Biochemist: The target is a YabP/YqfC family sporulation protein from Bacillota: MQNEIRQSILTLENQSRLALTGVERVDSFSDREIRLTVGGKKARIEGSKLKVLSFSEGSGNFTASGNVDSIRFSQTVKGASHLFK

The starting antibody Fv, numbered sequentially along each chain, is: VH: DVQLQESGPSLVKPSQTLSLTCSVTGDSVSDEFWSWIRKFPGNRLEYMGYVDDDGDTGYNPSLKSRISITRDTSKNQYYLDLNSVTTEDTATYYCANTPRFYWGQGTLVTVSA VL: DIVLTQSPATLSVTPGNSVSLSCRASQSIVNFLHWYQQKSHESPRLLIKYASSLASGIPSRFSGSGSGTDFTLSINSVETEDFGMYFCQQSYSELATFGGGTKLEIK

Backbone model:
């Protein structure tokens, strides 16, 4: 079973402004859903009136606004292993 | 590395359904967004649609009721079906994972009587 | 739909000179704009991602700038291998869209 420690910090201010660090890729975006890859895992943000405010690929800093209803992270699809890729 | 390869007929008659297969290696079709994109004569690119990691689809409104994108996770493939084709559907068809910037080699499909 | 308008449609240049290609979005797409080169009978080749990040293996004479609605691809000291079609693509919406392309040709 591999454990990877990635520095990914989620901040949600007033349930209307989201900041996430360690974002590798924005997979898709709409006013109702944002899908990201962070730390090799998938993140899904659901809500309404979602708007991406900034994304820096180099630093991995991502910010968005809107009414955030849920934030979900998926597990790695491969079986457990130690010391990632 | 991820690799995508299109396969299917190179010639289709008007009013038939154009069916293409994309074979994916190096990644799982169930885990990502997979797209079809076509390039018309004259170099115009058109994003046709995608199937996502939940198996849900999004389609270009211009193709609305004619397009279907499906997948078979056991074969690691995804598919394009475009119904009721006309000569205006003649194009080079690409499978792609656009969030990761992967493209297949493309396959030319000619629609001709 | 987010419309991307590329200009000029054709750009003729003597090798060694520098050029700039424009892509304008119908609404702000932040920096979710990517540039591709496509030569005849080839797949699109990624040059620039997220407006300004040079893709792996791409020569440093290529650069991208802009954010919001106005984006520029610059080629410093064009080489003969650089001619072909150039496309911008946005990834801000669920359905990507492409610009109409700029043909770069040798003068």
């Amino acid at each position: 079973m591999q454990n990877e420690i990635r520095q990914s910090i989620l901040t949600l201010e007033n349930q209307s402004r989201l900041a996430l660090t360690g974002v590798e890729r924005v997979d898709s975006f709409s006013d109702r859903e944002i899908r990201l890859t962070v730390g090799g895992k998938k993140a899904r943000i659901e809500g309404s009136k979602l708007k991406v405010l900034s994304f820096s690929e180099g630093s991995g800093n991502f910010t968005a606004s809107g009414n955030v209803d849920s934030i979900r992270f998926s597990q790695t699809v491969k079986g457990a292993s130690h010391l990632f890729k | 590395d991820v690799q995508l390869q299109e396969s299917g007929p190179s010639l289709v008659k008007p009013s038939q359904t154009l069916s293409l297969t994309c074979s994916v290696t190096g990644d799982s079709v169930s885990d990502e967004f997979w797209s079809w994109i076509r390039k018309f004569p004259g170099n115009r690119l058109e994003y046709m649609g995608y199937v996502d990691d939940d198996g849900d689809t999004g389609y270009n409104p211009s193709l609305k009721s004619r397009i279907s994108i499906t997948r078979d996770t056991s074969k690691n493939q995804y598919y394009l079906d475009l119904n009721s084709v006309t000569t205006e559907d003649t194009a080079t068809y690409y499978c792609a994972n656009t969030p990761r910037f992967y493209w297949g080699q493309g396959t030319l499909v000619t629609v001709s009587a | 739909d987010i419309v991307l308008t590329q200009s000029p449609a054709t750009l003729s240049v003597t090798p060694g000179n520098s050029v700039s290609l424009s892509c304008r979005a119908s609404q702000s797409i932040v920096n979710f704009l990517h540039w591709y080169q496509q030569k005849s009978h080839e797949s699109p080749r990624l040059l620039i991602k997220y407006a300004s990040s040079l893709a792996s293996g791409i020569p440093s004479r290529f650069s991208g700038s802009g954010s919001g609605t106005d984006f520029t691809l610059s080629i410093n000291s064009v080489e003969t291998e650089d001619f072909g079609m150039y496309f911008c693509q946005q990834s801000y919406s669920e359905l990507a869209t492409f610009g109409g392309g700029t043909k770069l040709e040798i003068k």

Structural biologist: Every structure and binding outcome here is a prediction, with no experimental measurement behind it.

Biochemist: Is binding worse or better with light-chain p.Phe32Leu and p.Tyr92Pro?

Structural biologist: Better, by prediction, so this variant becomes the parent sequence. Tyr92 touches only target Phe29, whereas Pro92 lies along the target strand from Val26 to Phe29 and makes a backbone hydrogen bond with Phe29. Its rigid ring may shape CDR-L3 to suit that strand. Leu32 trades target Val26, Val52 and Phe55 for Phe29, and the two effects can't be separated here.

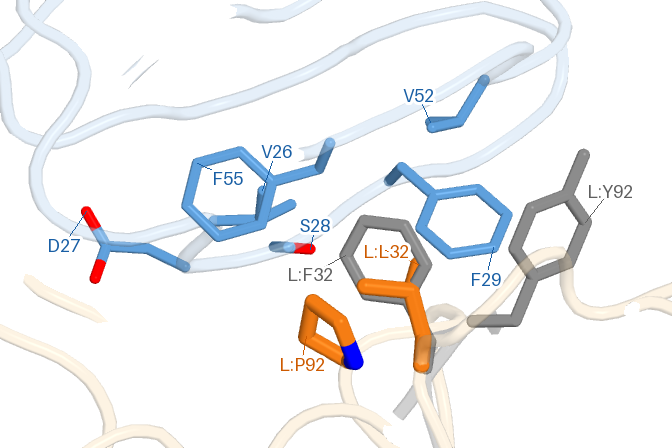
Light-chain p.Tyr92Pro and p.Phe32Leu, old binder overlaid on the new pose, with old side chains gray, new ones orange, and target residues including Val26, Phe29 and Phe55 blue. Each close-up shows one of several predicted models, with close polar atoms joined by dashes; only those that persist from model to model count as bonds in the text.

Biochemist: How's binding affected by light-chain p.Val30Ile and p.Pro92Tyr?

Structural biologist: Negatively, in the model, so the parent sequence stands. Ile30 in CDR-L1 keeps target Val52 but loses Leu53 and Ser54. Tyr92 retains only its packing against target Phe29, giving up the backbone bond. Either loss could matter.

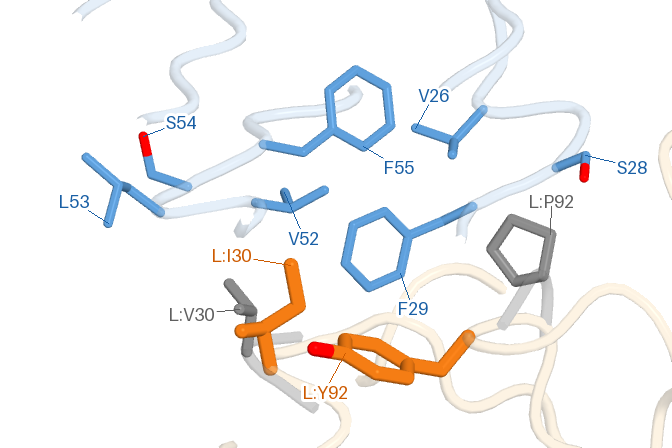
Light-chain p.Val30Ile and p.Pro92Tyr with target Val26, Phe29 and Val52 to Phe55.

Biochemist: Are heavy-chain p.Val29Ile and light-chain p.Ser93Lys tolerated without loss of affinity?

Structural biologist: Yes, predicted affinity even improves, and both carry forward. Heavy-chain position 29 makes no lasting target contact either way, and light-chain Lys93 rests against target Phe29 as serine does. Elsewhere, heavy-chain Asp27 gains a salt bridge to target Lys78 and heavy-chain Asp31 reaches target Thr76, while heavy-chain Asp53 loses its bridges to target Lys42 and Arg44. The benefit may be indirect.

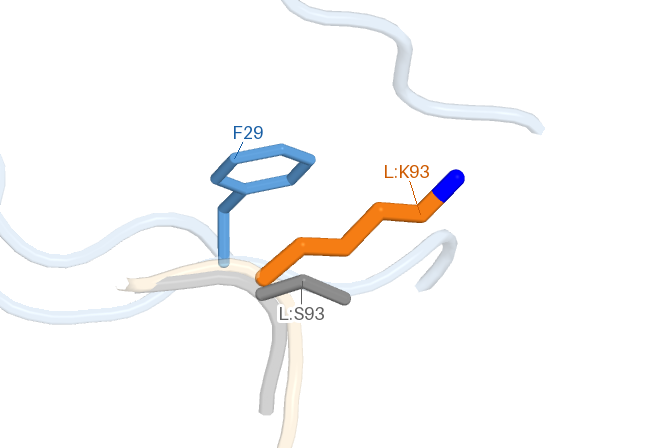
Light-chain p.Ser93Lys beside target Phe29.

Biochemist: Do heavy-chain p.Pro99Tyr and light-chain p.Pro92Tyr strengthen binding?

Structural biologist: No, predicted binding gets much weaker. In the parent sequence, Pro99 in CDR-H3 meets target Asp27, and light-chain Pro92 follows the same strand. The variant can't be placed reliably on the target, so its contacts are unknown.

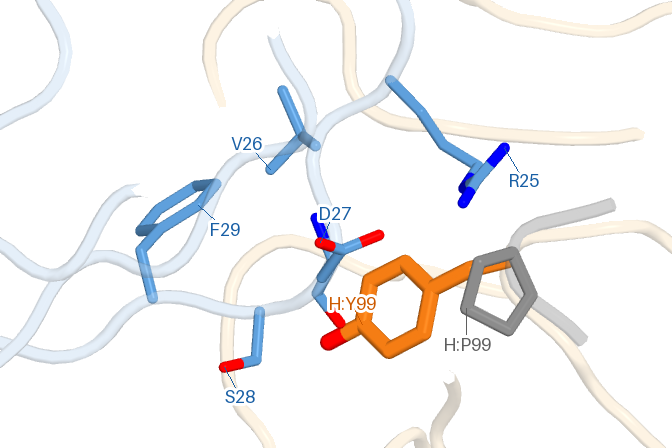
Heavy-chain p.Pro99Tyr with target Arg25 to Phe29.

Biochemist: Is binding worse or better with light-chain p.Leu32Phe?

Structural biologist: Far better in the prediction, making this the parent sequence. Leucine reaches only target Phe29, while the restored phenylalanine also meets Val26, Val52 and Phe55. This substitution comes alone, so it earns the credit, probably because a broad aromatic ring covers that hydrophobic patch more fully.

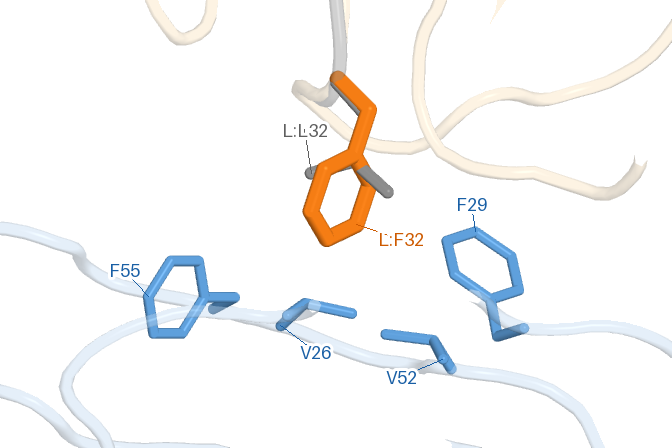
Light-chain p.Leu32Phe with target Val26, Phe29, Val52 and Phe55.

Biochemist: How's binding affected by heavy-chain p.Asp31Ser and light-chain p.Lys93Ser?

Structural biologist: Negatively, as computed, and neither is kept. Ser31 in CDR-H1 preserves the backbone hydrogen bond to target Lys42, but loses the packing on target Thr76 and Val77 and the hydrogen bond to Val77's backbone. Serine may be too small there. Light-chain Ser93 still touches target Phe29, though it could share the blame.

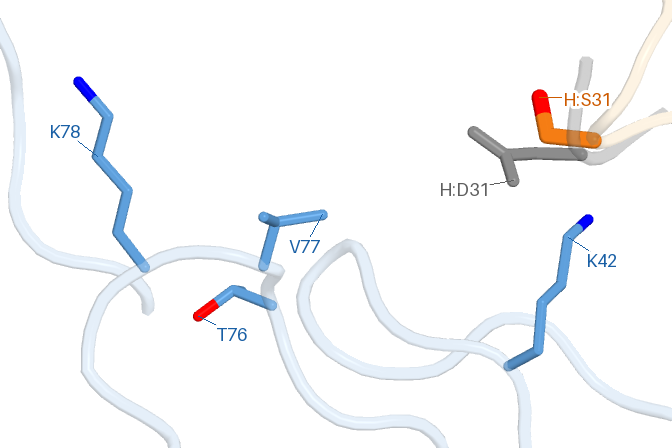
Heavy-chain p.Asp31Ser with target Lys42, Thr76, Val77 and Lys78.

Biochemist: Are light-chain p.Pro92Gly and p.Lys93Trp tolerated without loss of affinity?

Structural biologist: No, much of the predicted affinity is lost. Both new residues only graze target Phe29, and proline's strand contacts and backbone bond disappear. Flexible glycine beside bulky tryptophan may unsettle CDR-L3.

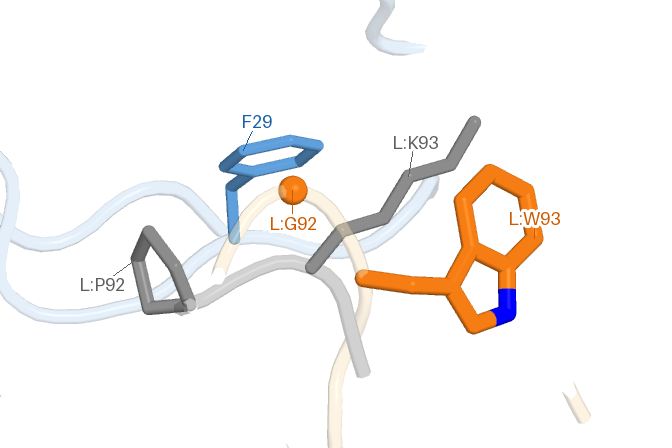
Light-chain p.Pro92Gly and p.Lys93Trp near target Phe29, old binder overlaid on the new pose.

Biochemist: Do heavy-chain p.Pro99Tyr and light-chain p.Lys93Arg strengthen binding?

Structural biologist: No, modelled binding gets far weaker. Tyr99 keeps target Asp27 but loses Arg25, while Arg93 stays against target Phe29. Heavy-chain Asp53 gains a bridge to target Lys42 but also approaches the like-charged target Asp27. Tyrosine may fit poorly where compact proline sits, although its effect isn't isolated.

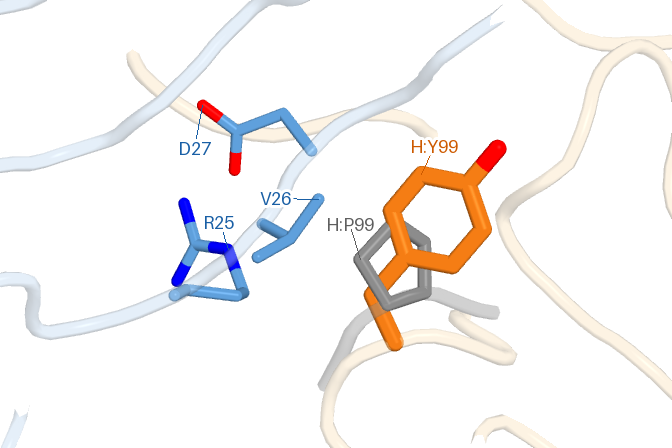
Heavy-chain p.Pro99Tyr with target Arg25, Val26 and Asp27.

Biochemist: Is binding worse or better with heavy-chain p.Asp31Tyr and p.Arg100Trp?

Structural biologist: Far worse, by prediction. Tyr31 lies against target Val77, Lys78 and Ala80, without aspartate's hydrogen bonds to Lys42 and Val77. Arg100 in CDR-H3 leans on target Arg25 despite their like charges, whereas Trp100 finds no stable contact. Heavy-chain Phe33 and Pro99 also lose target Arg35 and Asp27, respectively. These losses may outweigh any relief from repulsion.

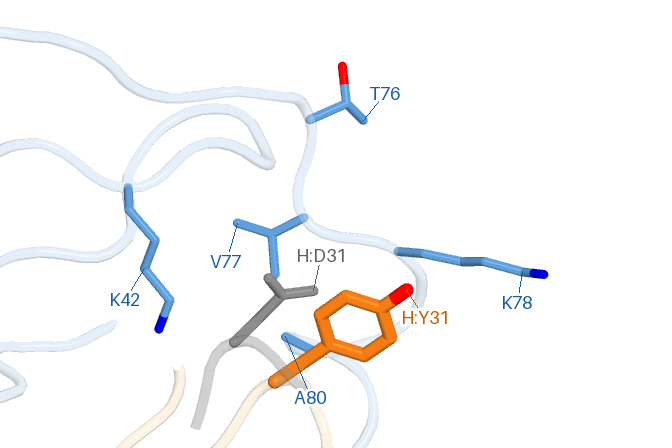
Heavy-chain p.Asp31Tyr with target Lys42, Val77, Lys78 and Ala80.

Biochemist: How's binding affected by heavy-chain p.Asp31Phe and p.Asp53Tyr?

Structural biologist: It isn't, really, in the model, so the parent sequence stays. Phe31 keeps the backbone bond to target Lys42 and the packing on Thr76 and Val77. In CDR-H2, Tyr53 replaces a salt bridge to target Arg35 with a hydrogen bond and packs against Arg35 and Lys42, perhaps an even trade.

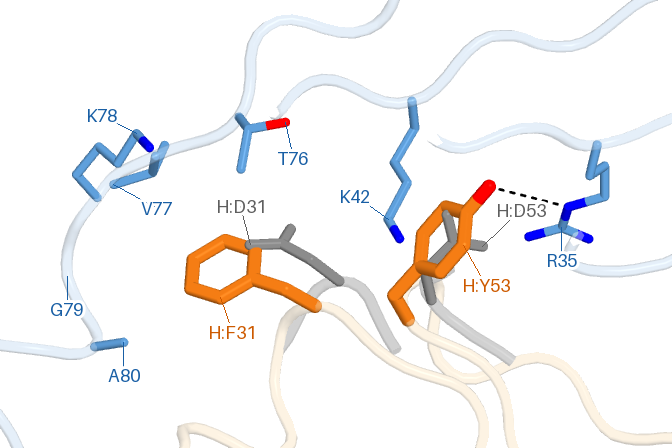
Heavy-chain p.Asp31Phe and p.Asp53Tyr with target Arg35, Lys42 and Thr76 to Ala80.

Biochemist: Are heavy-chain p.Pro99Tyr and light-chain p.Val30Leu tolerated without loss of affinity?

Structural biologist: No, predicted affinity falls sharply. Tyr99 only brushes target Arg25 and Asp27, where proline packs. Leu30 settles on target Val52, replacing valine's faint contacts with Val52 to Ser54. Tyr99 has now fared badly with three different partners, which suggests that proline matters there.

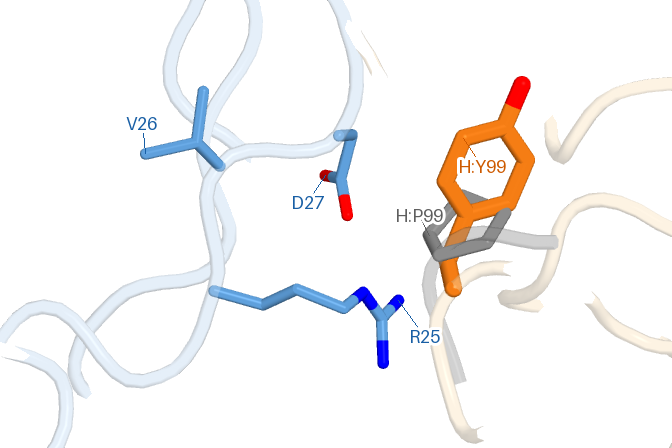
Heavy-chain p.Pro99Tyr beside target Arg25 to Asp27.

Biochemist: Does heavy-chain p.Asp31Asn strengthen binding?

Structural biologist: No, computed binding stays about the same, and aspartate is retained. Asn31 keeps the backbone bond to target Lys42 and the contact with Thr76, but lets go of Val77. Neither the negative charge nor that contact seems essential.

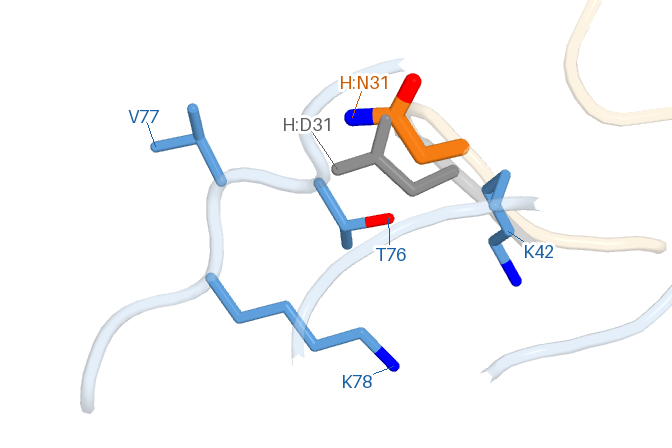
Heavy-chain p.Asp31Asn with target Lys42, Thr76, Val77 and Lys78.

Biochemist: Is binding worse or better with heavy-chain p.Asp52Glu and light-chain p.Asn31Gln?

Structural biologist: Worse, as predicted. Each longer side chain keeps its partner: Glu52 bridges to target Arg35, and Gln31 hydrogen-bonds to the backbone of target Phe55. Heavy-chain Asp54 loses its salt bridges to target Arg35 and Arg44, but that needn't be the cause.

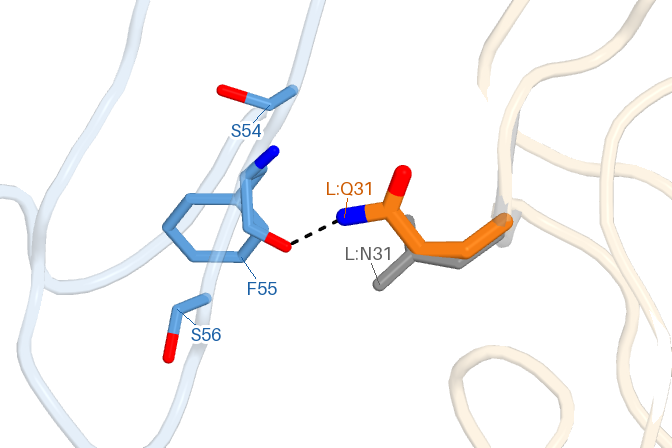
Light-chain p.Asn31Gln with target Ser54, Phe55 and Ser56.

Biochemist: How's binding affected by light-chain p.Lys93Thr and p.Glu94Asp?

Structural biologist: Very negatively, in the prediction. Thr93 still touches target Phe29, and Asp94 keeps the backbone hydrogen bond with it. Only glutamate's packing on target Ser30 disappears, so the contacts don't explain a drop this large.

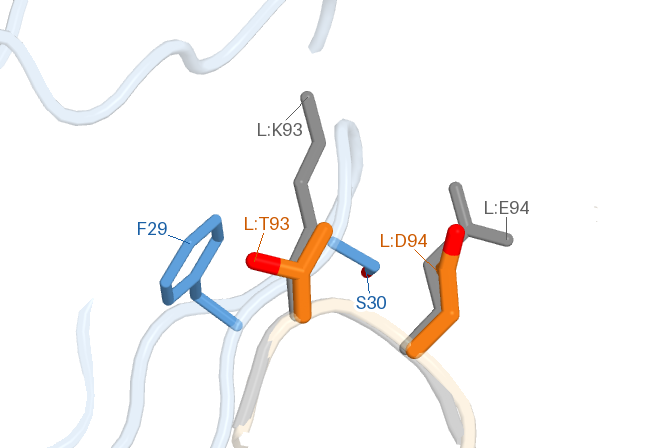
Light-chain p.Lys93Thr and p.Glu94Asp with target Phe29 and Ser30.

Biochemist: Is light-chain p.Phe32Pro tolerated without loss of affinity?

Structural biologist: No, expected affinity drops steeply. Like leucine here, proline touches target Phe29 but misses Val26, Val52 and Phe55. Light-chain Pro92 also loses target Val26 and Asp27. Light-chain Val30 packs more closely on target Val52 to Ser54, but apparently can't stand in for the aromatic ring.

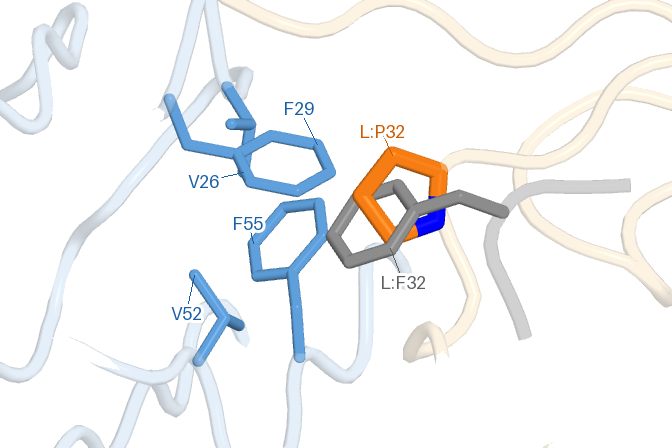
Light-chain p.Phe32Pro with target Val26, Phe29, Val52 and Phe55.

Biochemist: Do heavy-chain p.Asp53Ser and light-chain p.Pro92His strengthen binding?

Structural biologist: No, predicted binding gets much weaker. Ser53 exchanges the salt bridge to target Arg35 for a hydrogen bond. His92 touches only target Phe29, without the backbone bond, and heavy-chain Asp31 and Pro99 lose contacts too. Since the Tyr53 variant gives up that bridge without harm, losing proline is the likelier cause.

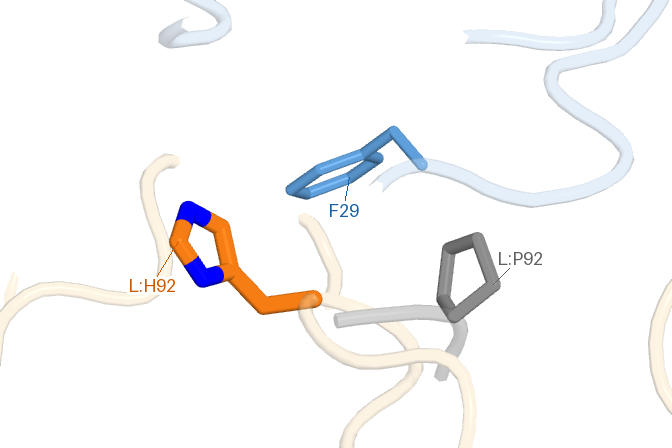
Light-chain p.Pro92His near target Phe29, old binder overlaid on the new pose.

Biochemist: Is binding worse or better with heavy-chain p.Asp31Met and p.Asp54Leu?

Structural biologist: Neither; it's about unchanged in the model, and the parent sequence stays. Met31 keeps the backbone bond to target Lys42 and packs against Lys42 and Val77. Leu54 rests on target Arg35, giving up the salt bridges to Arg35 and Arg44, while heavy-chain Glu32 gains one to target Lys42. Asp54's bridges therefore look replaceable, at least in this combination.

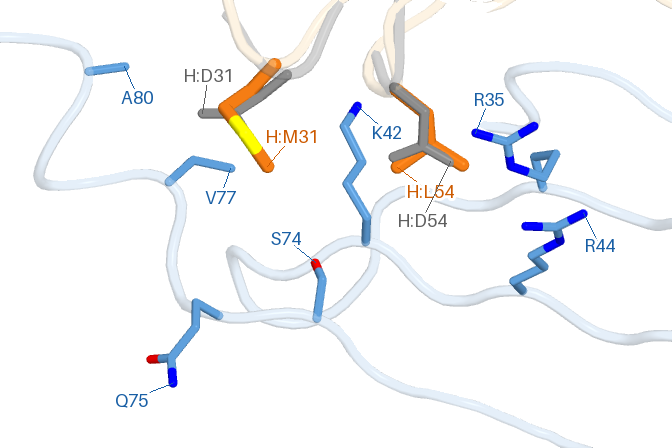
Heavy-chain p.Asp31Met and p.Asp54Leu with target Arg35, Lys42, Arg44 and Val77.

Biochemist: How's binding affected by heavy-chain p.Asp53Asn and light-chain p.Pro92Leu?

Structural biologist: Very negatively, as computed. Asn53 hydrogen-bonds to target Arg35 in place of the salt bridge. Leu92 reaches target Phe29 and Val52 but loses Val26 to Ser28 and the backbone bond, and light-chain Phe32 loses target Phe29. Hydrophobicity alone seems unable to replace proline's shape.

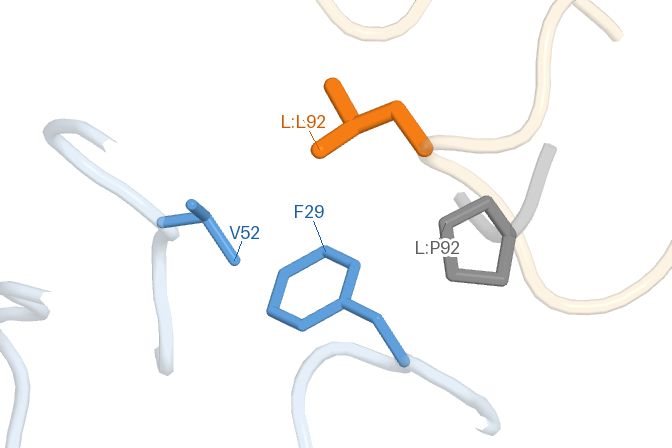
Light-chain p.Pro92Leu near target Phe29 and Val52, old binder overlaid on the new pose.

Biochemist: Which design comes out best overall?

Structural biologist: The one carrying heavy-chain p.Val29Ile and light-chain p.Tyr92Pro and p.Ser93Lys, with light-chain Phe32 restored. It is predicted to bind far better than the starting design, and its interface is modelled with confidence.

Its sequence is: VH: DVQLQESGPSLVKPSQTLSLTCSVTGDSISDEFWSWIRKFPGNRLEYMGYVDDDGDTGYNPSLKSRISITRDTSKNQYYLDLNSVTTEDTATYYCANTPRFYWGQGTLVTVSA VL: DIVLTQSPATLSVTPGNSVSLSCRASQSIVNFLHWYQQKSHESPRLLIKYASSLASGIPSRFSGSGSGTDFTLSINSVETEDFGMYFCQQSPKELATFGGGTKLEIK

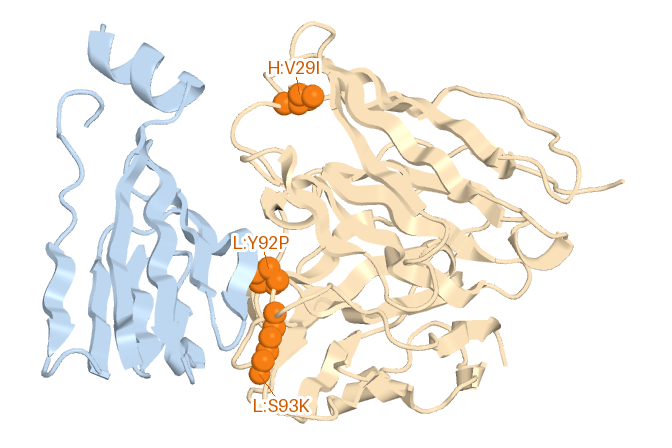
The whole final complex, target pale blue and binder pale orange, with side chains that differ from the start as orange spheres.

Biochemist: So what does this target want from a binder?

Structural biologist: The predictions favor phenylalanine at light-chain 32, covering target Val26, Phe29, Val52 and Phe55. They also favor proline at light-chain 92 and heavy-chain 99, along the target strand from Arg25 to Phe29, though that evidence comes from paired substitutions. Light-chain Pro92 and Glu94 both hold target Phe29 through backbone hydrogen bonds.

Around this core, light-chain Asn31, Lys49 and Tyr50 engage target Phe55 or Glu57, and acidic heavy-chain residues face target Arg25, Arg35, Arg44 and Lys78. Heavy-chain 31 is fairly permissive: variants with asparagine, phenylalanine or methionine hold level, each keeping the backbone bond to target Lys42 and some packing on Thr76 or Val77. Tyrosine at heavy-chain 53 and leucine at 54 are tolerated in their pairings, without gain.

The predictions argue against replacing either proline or shrinking light-chain Phe32. They also suggest caution with heavy-chain Arg100, and with seemingly conservative changes in length at heavy-chain 52 and light-chain 31 and 94, all of which appear in poorer variants.